How does a protein grip a surface where oily and polar groups lie side by side? The site considered here, on coenzyme PQQ synthesis protein D (PqqD) from Bacteroidaceae, mixes leucines and valines with serines and acidic residues across helices, loops and a short strand. Covering hydrocarbon is generally favorable, but any polar group buried along with it gives up water and needs a new partner.

The target sequence is: MYRVKPGYTLEDIAGQKVLMAPAIGTVDYTKMLVLSESAALVVNCLREKALSFDELVRVLLEEYEIDEATVSGELAVLLEQLDDLKILL

The binder is a nanobody, which starts as: QVQLVESGGGLVQAGGSLRLSCAASESISSFNAVGWFRQAPGPEREFVATIYLRSGNTYYRNSVKGRFTISRDNAKNTVYLQMNNMKPEDTAVYYCAASKTLGLLFGGDADYWGQGTQVTVSS

A model of the two together, with the target as the first chain:
Amino acid sequence: MYRVKPGYTLEDIAGQKVLMAPAIGTVDYTKMLVLSESAALVVNCLREKALSFDELVRVLLEEYEIDEATVSGELAVLLEQLDDLKILL
Amino acid sequence: QVQLVESGGGLVQAGGSLRLSCAASESISSFNAVGWFRQAPGPEREFVATIYLRSGNTYYRNSVKGRFTISRDNAKNTVYLQMNNMKPEDTAVYYCAASKTLGLLFGGDADYWGQGTQVTVSS
């Protein structure tokens, strides 16, 4: 199951999708990450609720006309990158 | 300003091989992913192959798996598409595409595009 940590917001800044980290405690800890449209779609789904890998694949198959094997492969890379950046629970 | 220049297109007989090159105006290590797309007569470019430059992982549309190989040469700032056992349905304009941001390249979500190179496979 995949889920974005609480408090992340997705903003449109100067035509770019920017993921903003939440403020934490007494220190306003803010990180900005520019996302493509496809990455923003995935992140937005995972901000709303926890989804399995297969559920995310189904979301992407509805949005893009491409085969399941390609979706699964590239999605796995994106999720690993988001996890490495400590954005996922 | 990033520029991508494709080369290596041309006419080939069915069963033959071609290698396409995509030369970048800057280090390809600065990109998240580079991929190849193609457009036959019709409104839509179709995904062919992607290489993710951090991991080295590669992904292919099903119809080209086992026949096409995407690879890179960081020293030459070049990504290649080796196309073997070519078929008439591979006839298209082939485009190189690259992205520096996180994203799913198969969706055409690329920051930079080349001008395209024509590939024609005769039967």

All structures and binding effects described here are inferred by computation, not observed in experiments. Residues are numbered sequentially along each chain, without an antibody numbering scheme. Every substitution is in the binder, and each mutant is built from and compared with the best design so far, called the incumbent.

What happens when Y52F removes a hydroxyl from the binder's CDR2 loop?

Prediction: The mutant is predicted to bind more weakly than the starting design. Neither can be placed reliably on the target, so there are no trustworthy contacts to explain the difference. The starting design remains the incumbent.

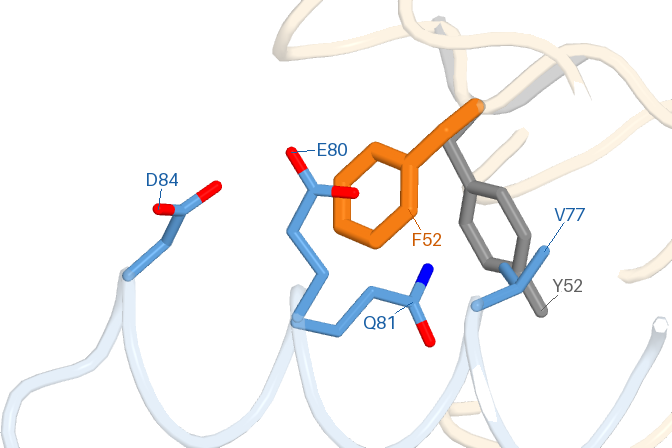
Y52F is shown near target Val77, Glu80, Gln81 and Asp84, with the old binder laid onto the new pose, the old side chain gray, the new one orange and target residues blue. Here and below, any dashes link polar atoms that lie close in one sampled model; some don't hold up in repeat predictions, and the text doesn't count them.

What does T101A do in CDR3?

Prediction: It is predicted to improve binding, and this mutant becomes the incumbent. The complex now has a well-defined arrangement, with binder Ala101 resting against target Val34, Leu35 and Ser36, where a strand runs into a loop. Threonine branches close to the backbone, so a plausible inference is that alanine's lone methyl lets CDR3 approach more closely. Ala101 is carried forward.

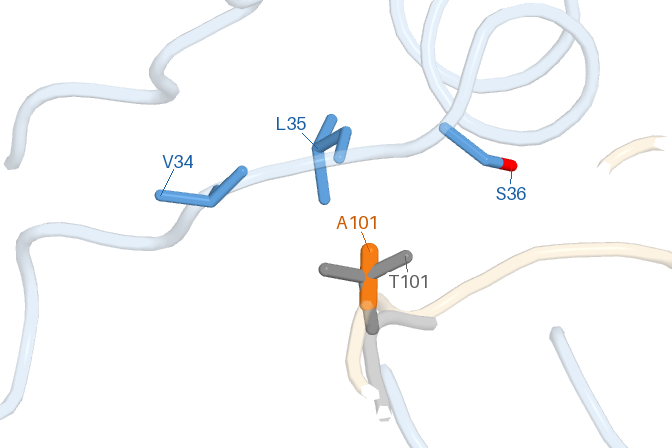
T101A is shown beside target Val34, Leu35 and Ser36.

How does the more polar combination Y59H+L105N+F106N fare?

Prediction: It is predicted to be damaging. In the incumbent, binder Tyr59 lies along a target helix at Gly73, Glu74 and Val77 and hydrogen-bonds to the Gly73 backbone. Binder Phe106 nestles among target Tyr64, Ile66, Thr70, Val71 and Glu74, while binder Leu105 bonds to that glutamate through its backbone. The mutant has no dependable placement. Lost nonpolar surface may be the reason, though no single substitution can be blamed.

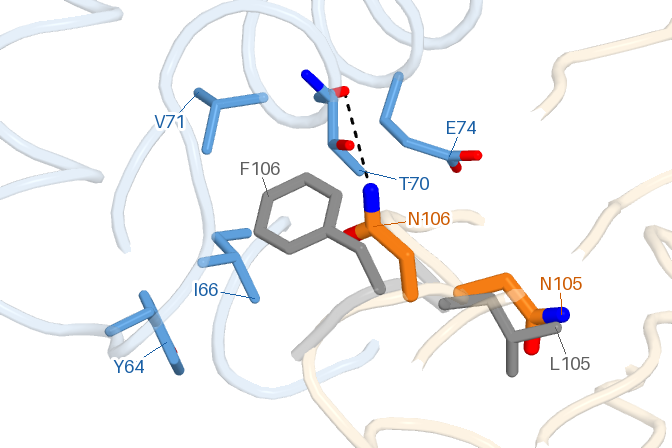
F106N and L105N are shown with target Tyr64, Ile66, Thr70, Val71 and Glu74.

What if the CDR3 leucines change together, in L102I+L104F+L105T?

Prediction: The combination is predicted to impair binding. Binder Leu102 ordinarily touches target Leu33, Leu35 and Gln81, with its backbone hydrogen-bonded to Ser36. Binder Leu104 sits among target Ser38, Leu60, Glu74 and Leu78. A rigid phenyl ring might fit that space poorly, but the mutant's position is too uncertain to show this, and the other substitutions could contribute.

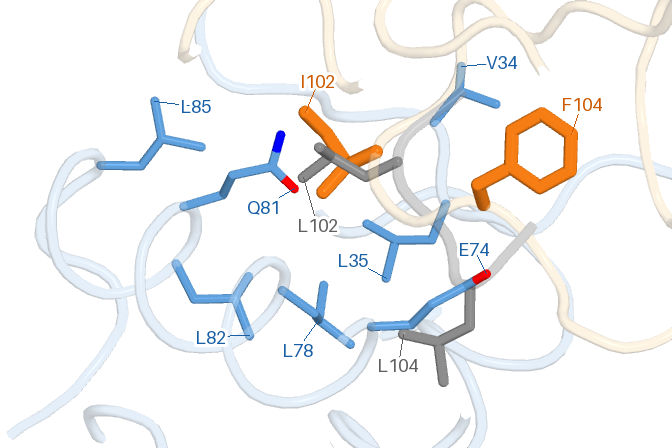
L102I and L104F appear with target Val34, Leu35, Glu74, Leu78, Gln81, Leu82 and Leu85.

What follows from Y59N+G103R+F106L?

Prediction: This mutant is predicted to bind much more weakly, and no clear binding arrangement emerges. Binder Gly103 only grazes target Ser36, Ser38, Ala39 and Leu78, yet a glycine already that close may leave little room for arginine. The aromatic rings at binder positions 59 and 106 disappear as well, so crowding is just one candidate explanation.

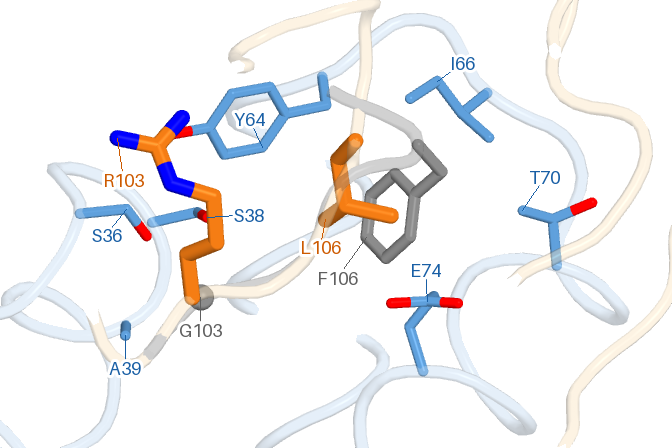
F106L and G103R are drawn with target Ser36, Ser38, Ala39, Tyr64, Ile66, Thr70 and Glu74.

How does CDR2 respond to Y52I+N57I+Y59N?

Prediction: These substitutions are predicted to be damaging. The incumbent's Tyr52 hydrogen-bonds to target Glu74 and leans on Glu74 and Val77, whereas its Asn57 merely brushes that valine. The mutant cannot be positioned with confidence. Isoleucine has no hydroxyl to offer a carboxylate, and asparagine lacks tyrosine's reach, so replacing both tyrosines probably loosens the hold on this helix.

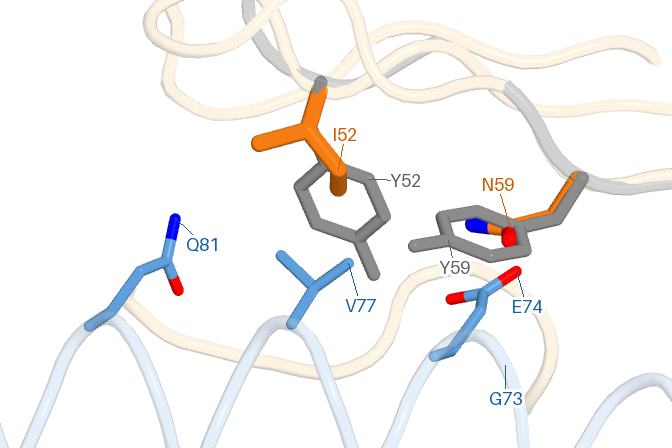
Y59N and Y52I are shown with target Gly73, Glu74, Val77 and Gln81, the mutant laid onto the earlier design's pose.

What comes of introducing a positive charge with Y59R?

Prediction: The mutant is predicted to bind more weakly. Arginine might seem a natural partner for target Glu74, but no reliable complex supports that pairing here. Because the substitution is made alone, it suggests that binder Tyr59, with its flat ring and its bond to the target Gly73 backbone, suits this helix better than a flexible cation.

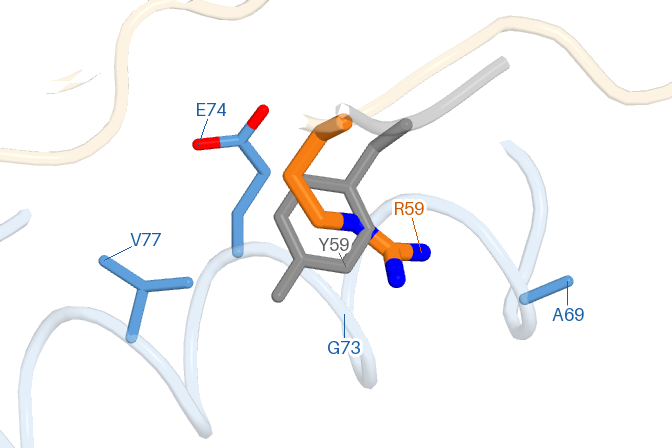
Y59R is shown near target Ala69, Gly73, Glu74 and Val77.

What about exchanging one ring for another with F106H?

Prediction: The exchange is predicted to impair binding, and it leaves the binder's placement unresolved. Histidine is aromatic, but smaller and more polar than phenylalanine. Its ring nitrogens presumably gain too little among target Tyr64, Ile66 and Val71 to repay the cost of leaving water.

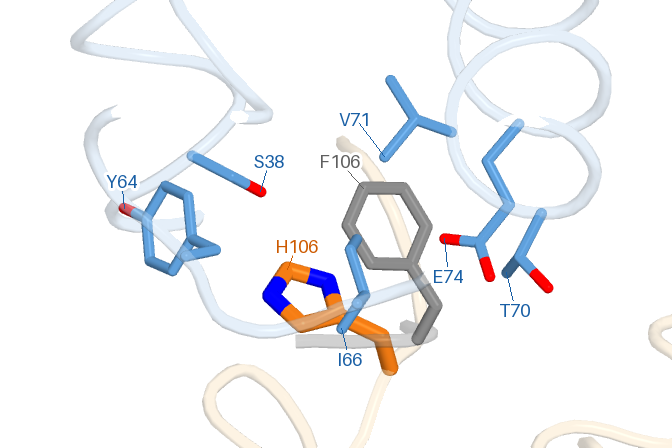
F106H appears with target Ser38, Tyr64, Ile66, Thr70, Val71 and Glu74.

What do larger side chains bring in Y59W+A101V+D109Y?

Prediction: Together they are predicted to be damaging. Binder Asp109, in CDR3, accepts hydrogen bonds from the hydroxyls of target Ser36 and Ser38 and from the Ser38 backbone, an arrangement tyrosine is unlikely to reproduce. Valine restores branching at binder position 101, and tryptophan removes the hydroxyl at 59. Any of these could matter, and the mutant's modelled contacts are too doubtful to decide.

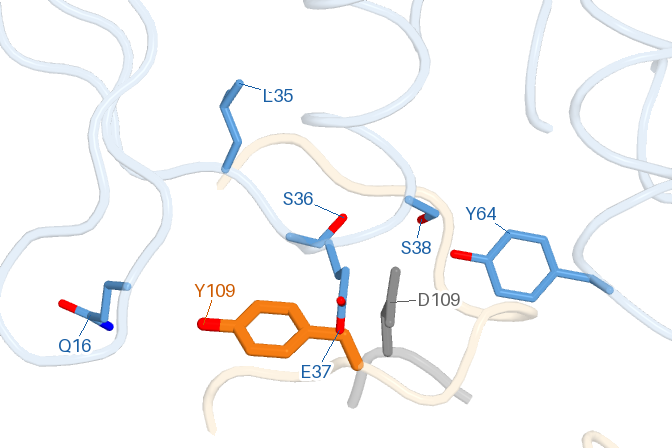
D109Y is drawn with target Gln16, Leu35, Ser36, Glu37, Ser38 and Tyr64.

How does N57S+L102I+L105F compare with the incumbent?

Prediction: It is predicted to bind much more tightly and becomes the new incumbent, carrying all three substitutions forward with Ala101. Binder Ser57 gives up the faint contact with target Val77. Binder Ile102 keeps the packing against target Leu33 and Leu35 and the backbone bonds to Ser36, but no longer reaches Gln81. Binder Phe105 makes the same backbone bond to target Glu74 that leucine does, and binder Asp109 stops pressing on target Ser36.

These contacts do not explain so large a gain. The new side chains may favor the bound shape of the loops, but that is conjecture, and the credit belongs to the set. Notice that L102I also occurs in an earlier, rejected mutant, so a combination's result is no verdict on each member.

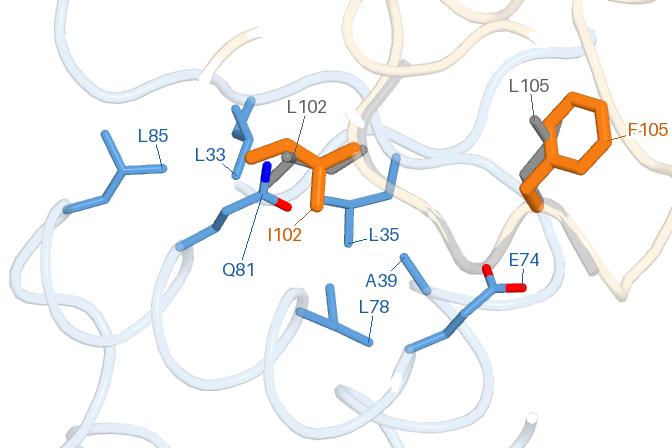
L102I and L105F are shown with target Leu33, Leu35, Ala39, Glu74, Leu78, Gln81 and Leu85.

What does Y59R do in this new background?

Prediction: It is predicted to be severely damaging. This time the complex is well defined: binder Arg59 lies against target Gly73, Glu74 and Val77 and forms a salt bridge with Glu74, while binder Ile102 gains a backbone bond to target Val34. However, the bond to target Gly73 is gone. So are the packing of binder Phe47 on target Ile66, that of binder Tyr52 on target Glu74, and the backbone bond from binder Tyr60 to target Thr70. The salt bridge apparently cannot pay for the disturbed fit around it.

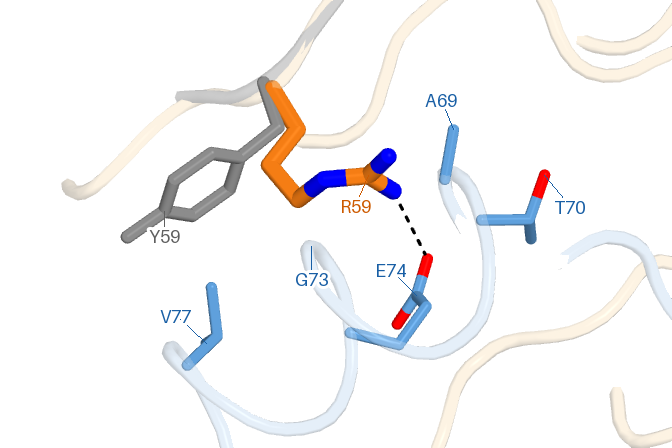
Y59R appears with target Ala69, Thr70, Gly73, Glu74 and Val77, the old binder laid onto the new pose.

What is the effect of T50G+Y52F+L104P?

Prediction: The mutant is predicted to bind far more weakly, with no settled position on the target. Proline lacks an amide hydrogen and restricts the backbone, which could upset both the backbone bond from binder Leu104 to target Ser38 and the neighboring packing. Phenylalanine at binder position 52 cannot hydrogen-bond to target Glu74 as tyrosine does, and glycine at 50 may loosen CDR2. Their shares cannot be separated.

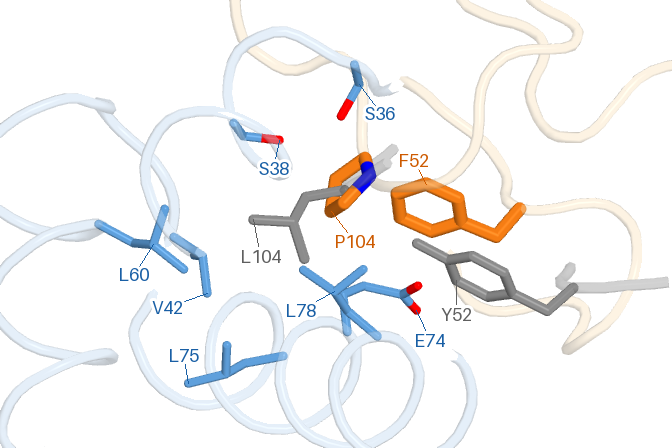
L104P and Y52F are drawn with target Ser36, Ser38, Val42, Leu60, Glu74, Leu75 and Leu78.

How does the present incumbent respond to F106H?

Prediction: The substitution is predicted to impair binding greatly. Binder Phe106 occupies the same largely nonpolar patch as before and also bonds to target Glu74 through its backbone. With histidine, the placement again becomes uncertain. Agreement across both backgrounds strengthens the inference that this patch prefers a hydrocarbon ring.

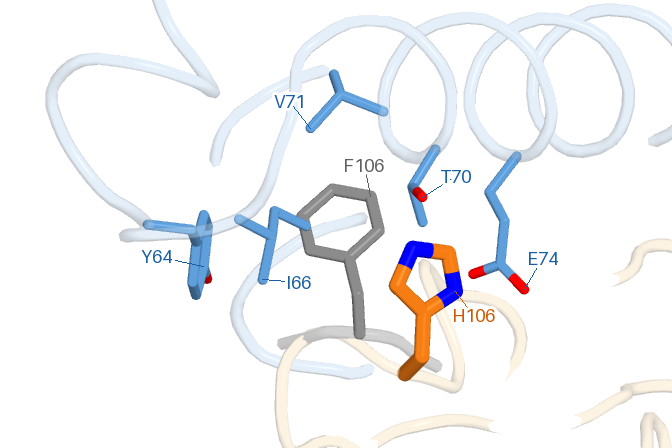
F106H is shown among target Tyr64, Ile66, Thr70, Val71 and Glu74.

And what about F106G at the same position?

Prediction: This mutant is predicted to bind much more weakly too. It still docks in a defined way, and binder Gly106 keeps the backbone bond to target Glu74, but all the ring's packing vanishes. Binder Phe47 also parts from target Ile66, and binder Asn62 loses its backbone bond to target Asp67. Binder Asp109 regains packing on target Ser36 while losing a bond to the Glu37 backbone. The ring thus seems both to bury surface and to support nearby framework contacts.

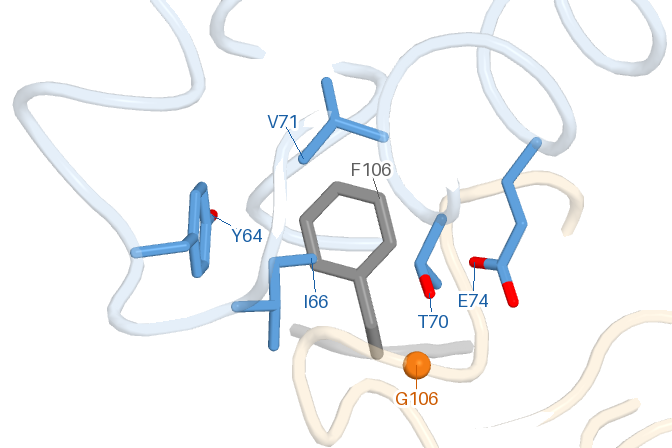
F106G is shown among target Tyr64, Ile66, Thr70, Val71 and Glu74.

Where does T50I+L53W+Y59R lead?

Prediction: The trio is predicted to be strongly damaging, and it yields no trustworthy complex. In the incumbent, Thr50 only skims target Glu74, and Leu53 has no consistent contact with the target. Since Y59R alone already carries a large predicted penalty, this result says little about tryptophan at binder position 53.

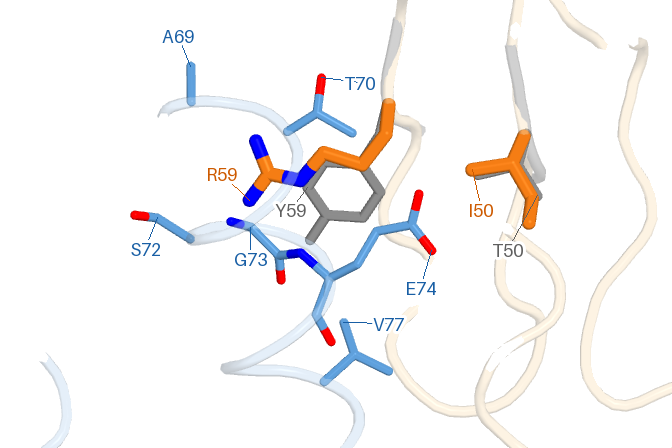
Y59R and T50I appear with target Ala69, Thr70, Ser72, Gly73, Glu74 and Val77, the mutant laid onto the earlier design's pose.

What happens with the polar substitutions Y52D+Y59R+F105N?

Prediction: They are predicted to impair binding severely, and the mutant's orientation is unclear. Aspartate at binder position 52 would replace a hydrogen-bond donor to target Glu74 with a like charge, so repulsion is plausible. It comes, however, with the unfavorable Arg59 and the removal of the binder's Phe105 ring, and its own cost is unknown.

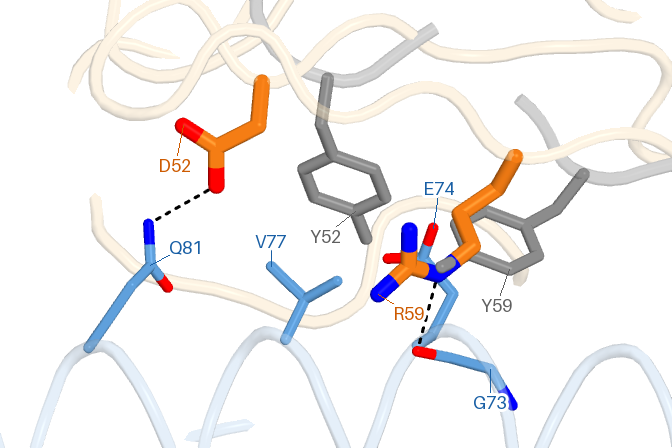
Y59R and Y52D are drawn with target Gly73, Glu74, Val77 and Gln81.

What does T50I do by itself?

Prediction: The mutant is predicted to bind far more weakly. Although binder Thr50 makes only glancing contact with target Glu74, isoleucine here is enough to leave the complex ill defined. So light a contact does not account for the size of the loss. Perhaps a larger, wholly nonpolar side chain crowds the glutamate or the binder residues gathered around it.

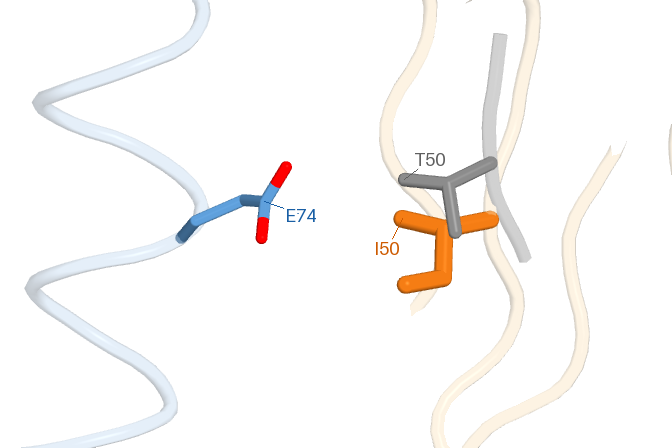
T50I is shown beside target Glu74.

How does Y52L+R54Y+A101L turn out?

Prediction: It is predicted to be highly damaging, although the complex stays well defined. Binder Leu52 touches target Val77 and Gln81 but loses tyrosine's hydrogen bond and packing with Glu74. Binder Tyr54 bonds to and rests on target Asp84, whereas arginine there has no lasting contact. Binder Leu101 adds target Ser36 to its contacts with Val34 and Leu35. The new contacts may fail to replace the hold on target Glu74, or the extra bulk at binder position 101 may strain the fit.

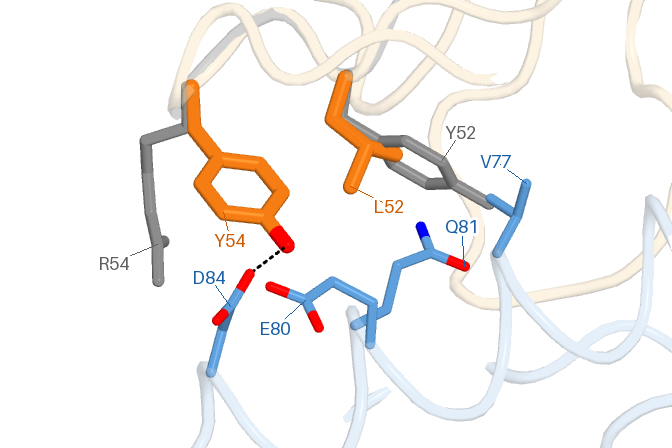
Y52L and R54Y appear with target Val77, Glu80, Gln81 and Asp84, the old binder laid onto the new pose.

What should we expect from Y52T+L104Y+F106Y?

Prediction: This combination is predicted to bind much more weakly, with no reliable docking arrangement. Threonine at binder position 52 is probably too short to reach target Glu74. Tyrosines at binder positions 104 and 106 bring extra bulk and hydroxyls into largely nonpolar surroundings. Each is a reasonable suspect, but none is tested alone.

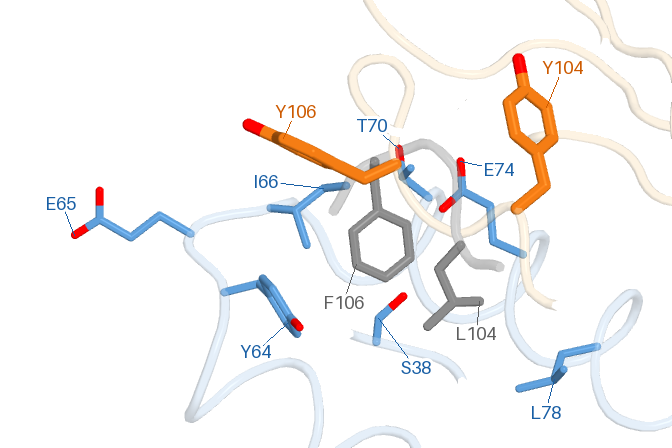
F106Y and L104Y are drawn with target Ser38, Tyr64, Glu65, Ile66, Thr70, Glu74 and Leu78.

The best design overall is T101A+N57S+L102I+L105F, which is predicted to bind much more tightly than the starting nanobody and has a confidently modelled interface.

Its sequence is: QVQLVESGGGLVQAGGSLRLSCAASESISSFNAVGWFRQAPGPEREFVATIYLRSGSTYYRNSVKGRFTISRDNAKNTVYLQMNNMKPEDTAVYYCAASKAIGLFFGGDADYWGQGTQVTVSS

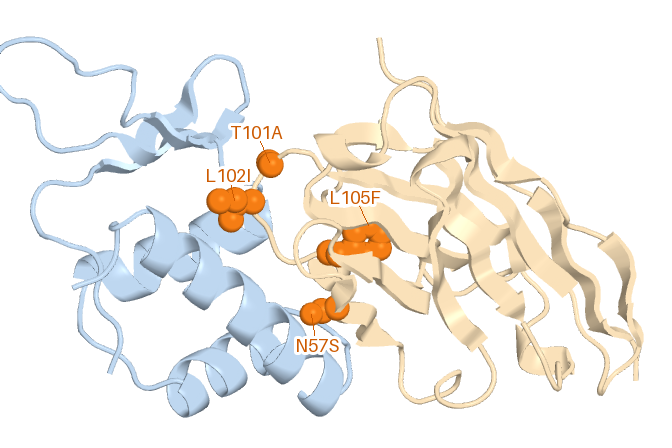
The whole final complex is shown with the target pale blue, the binder pale orange and the side chains that differ from the start as orange spheres.

What, then, does this target want from a binder? In CDR3, the predictions favor nonpolar side chains on a backbone that makes hydrogen bonds of its own. The clearest case is binder Phe106, against target Tyr64, Ile66 and Val71, where neither histidine nor glycine serves. A small alanine is favored over threonine at binder position 101, and Ile102 and Phe105 are favored as a set with Ser57 of CDR2. Binder Leu104 reaches target Leu60 and Leu78, Gly103 passes close to the surface, and Asp109 pairs with target Ser36 and Ser38. Keeping these three looks prudent, though the evidence comes only from combined substitutions.

In CDR2, the predictions favor Tyr52 and Tyr59, whose rings cover the target helix and whose hydroxyls meet target Glu74 and the Gly73 backbone, respectively. That glutamate also takes backbone bonds from binder Phe105 and Phe106, so it is well supplied with neutral partners. Binder Asn32 in CDR1 bonds to target Gln81, and framework residues Phe47, Tyr60 and Asn62 extend the interface over target Ile66, Thr70 and Asp67.

The predictions argue against arginine at binder position 59, even when it forms a salt bridge, against isoleucine in place of Thr50, and against shrinking the side chain at 106 or making it polar. More tentatively, they discourage extra bulk at 101, 103 and 104. They favor a binder that covers the target's hydrocarbon closely while giving the neighboring polar groups well-placed hydrogen bonds.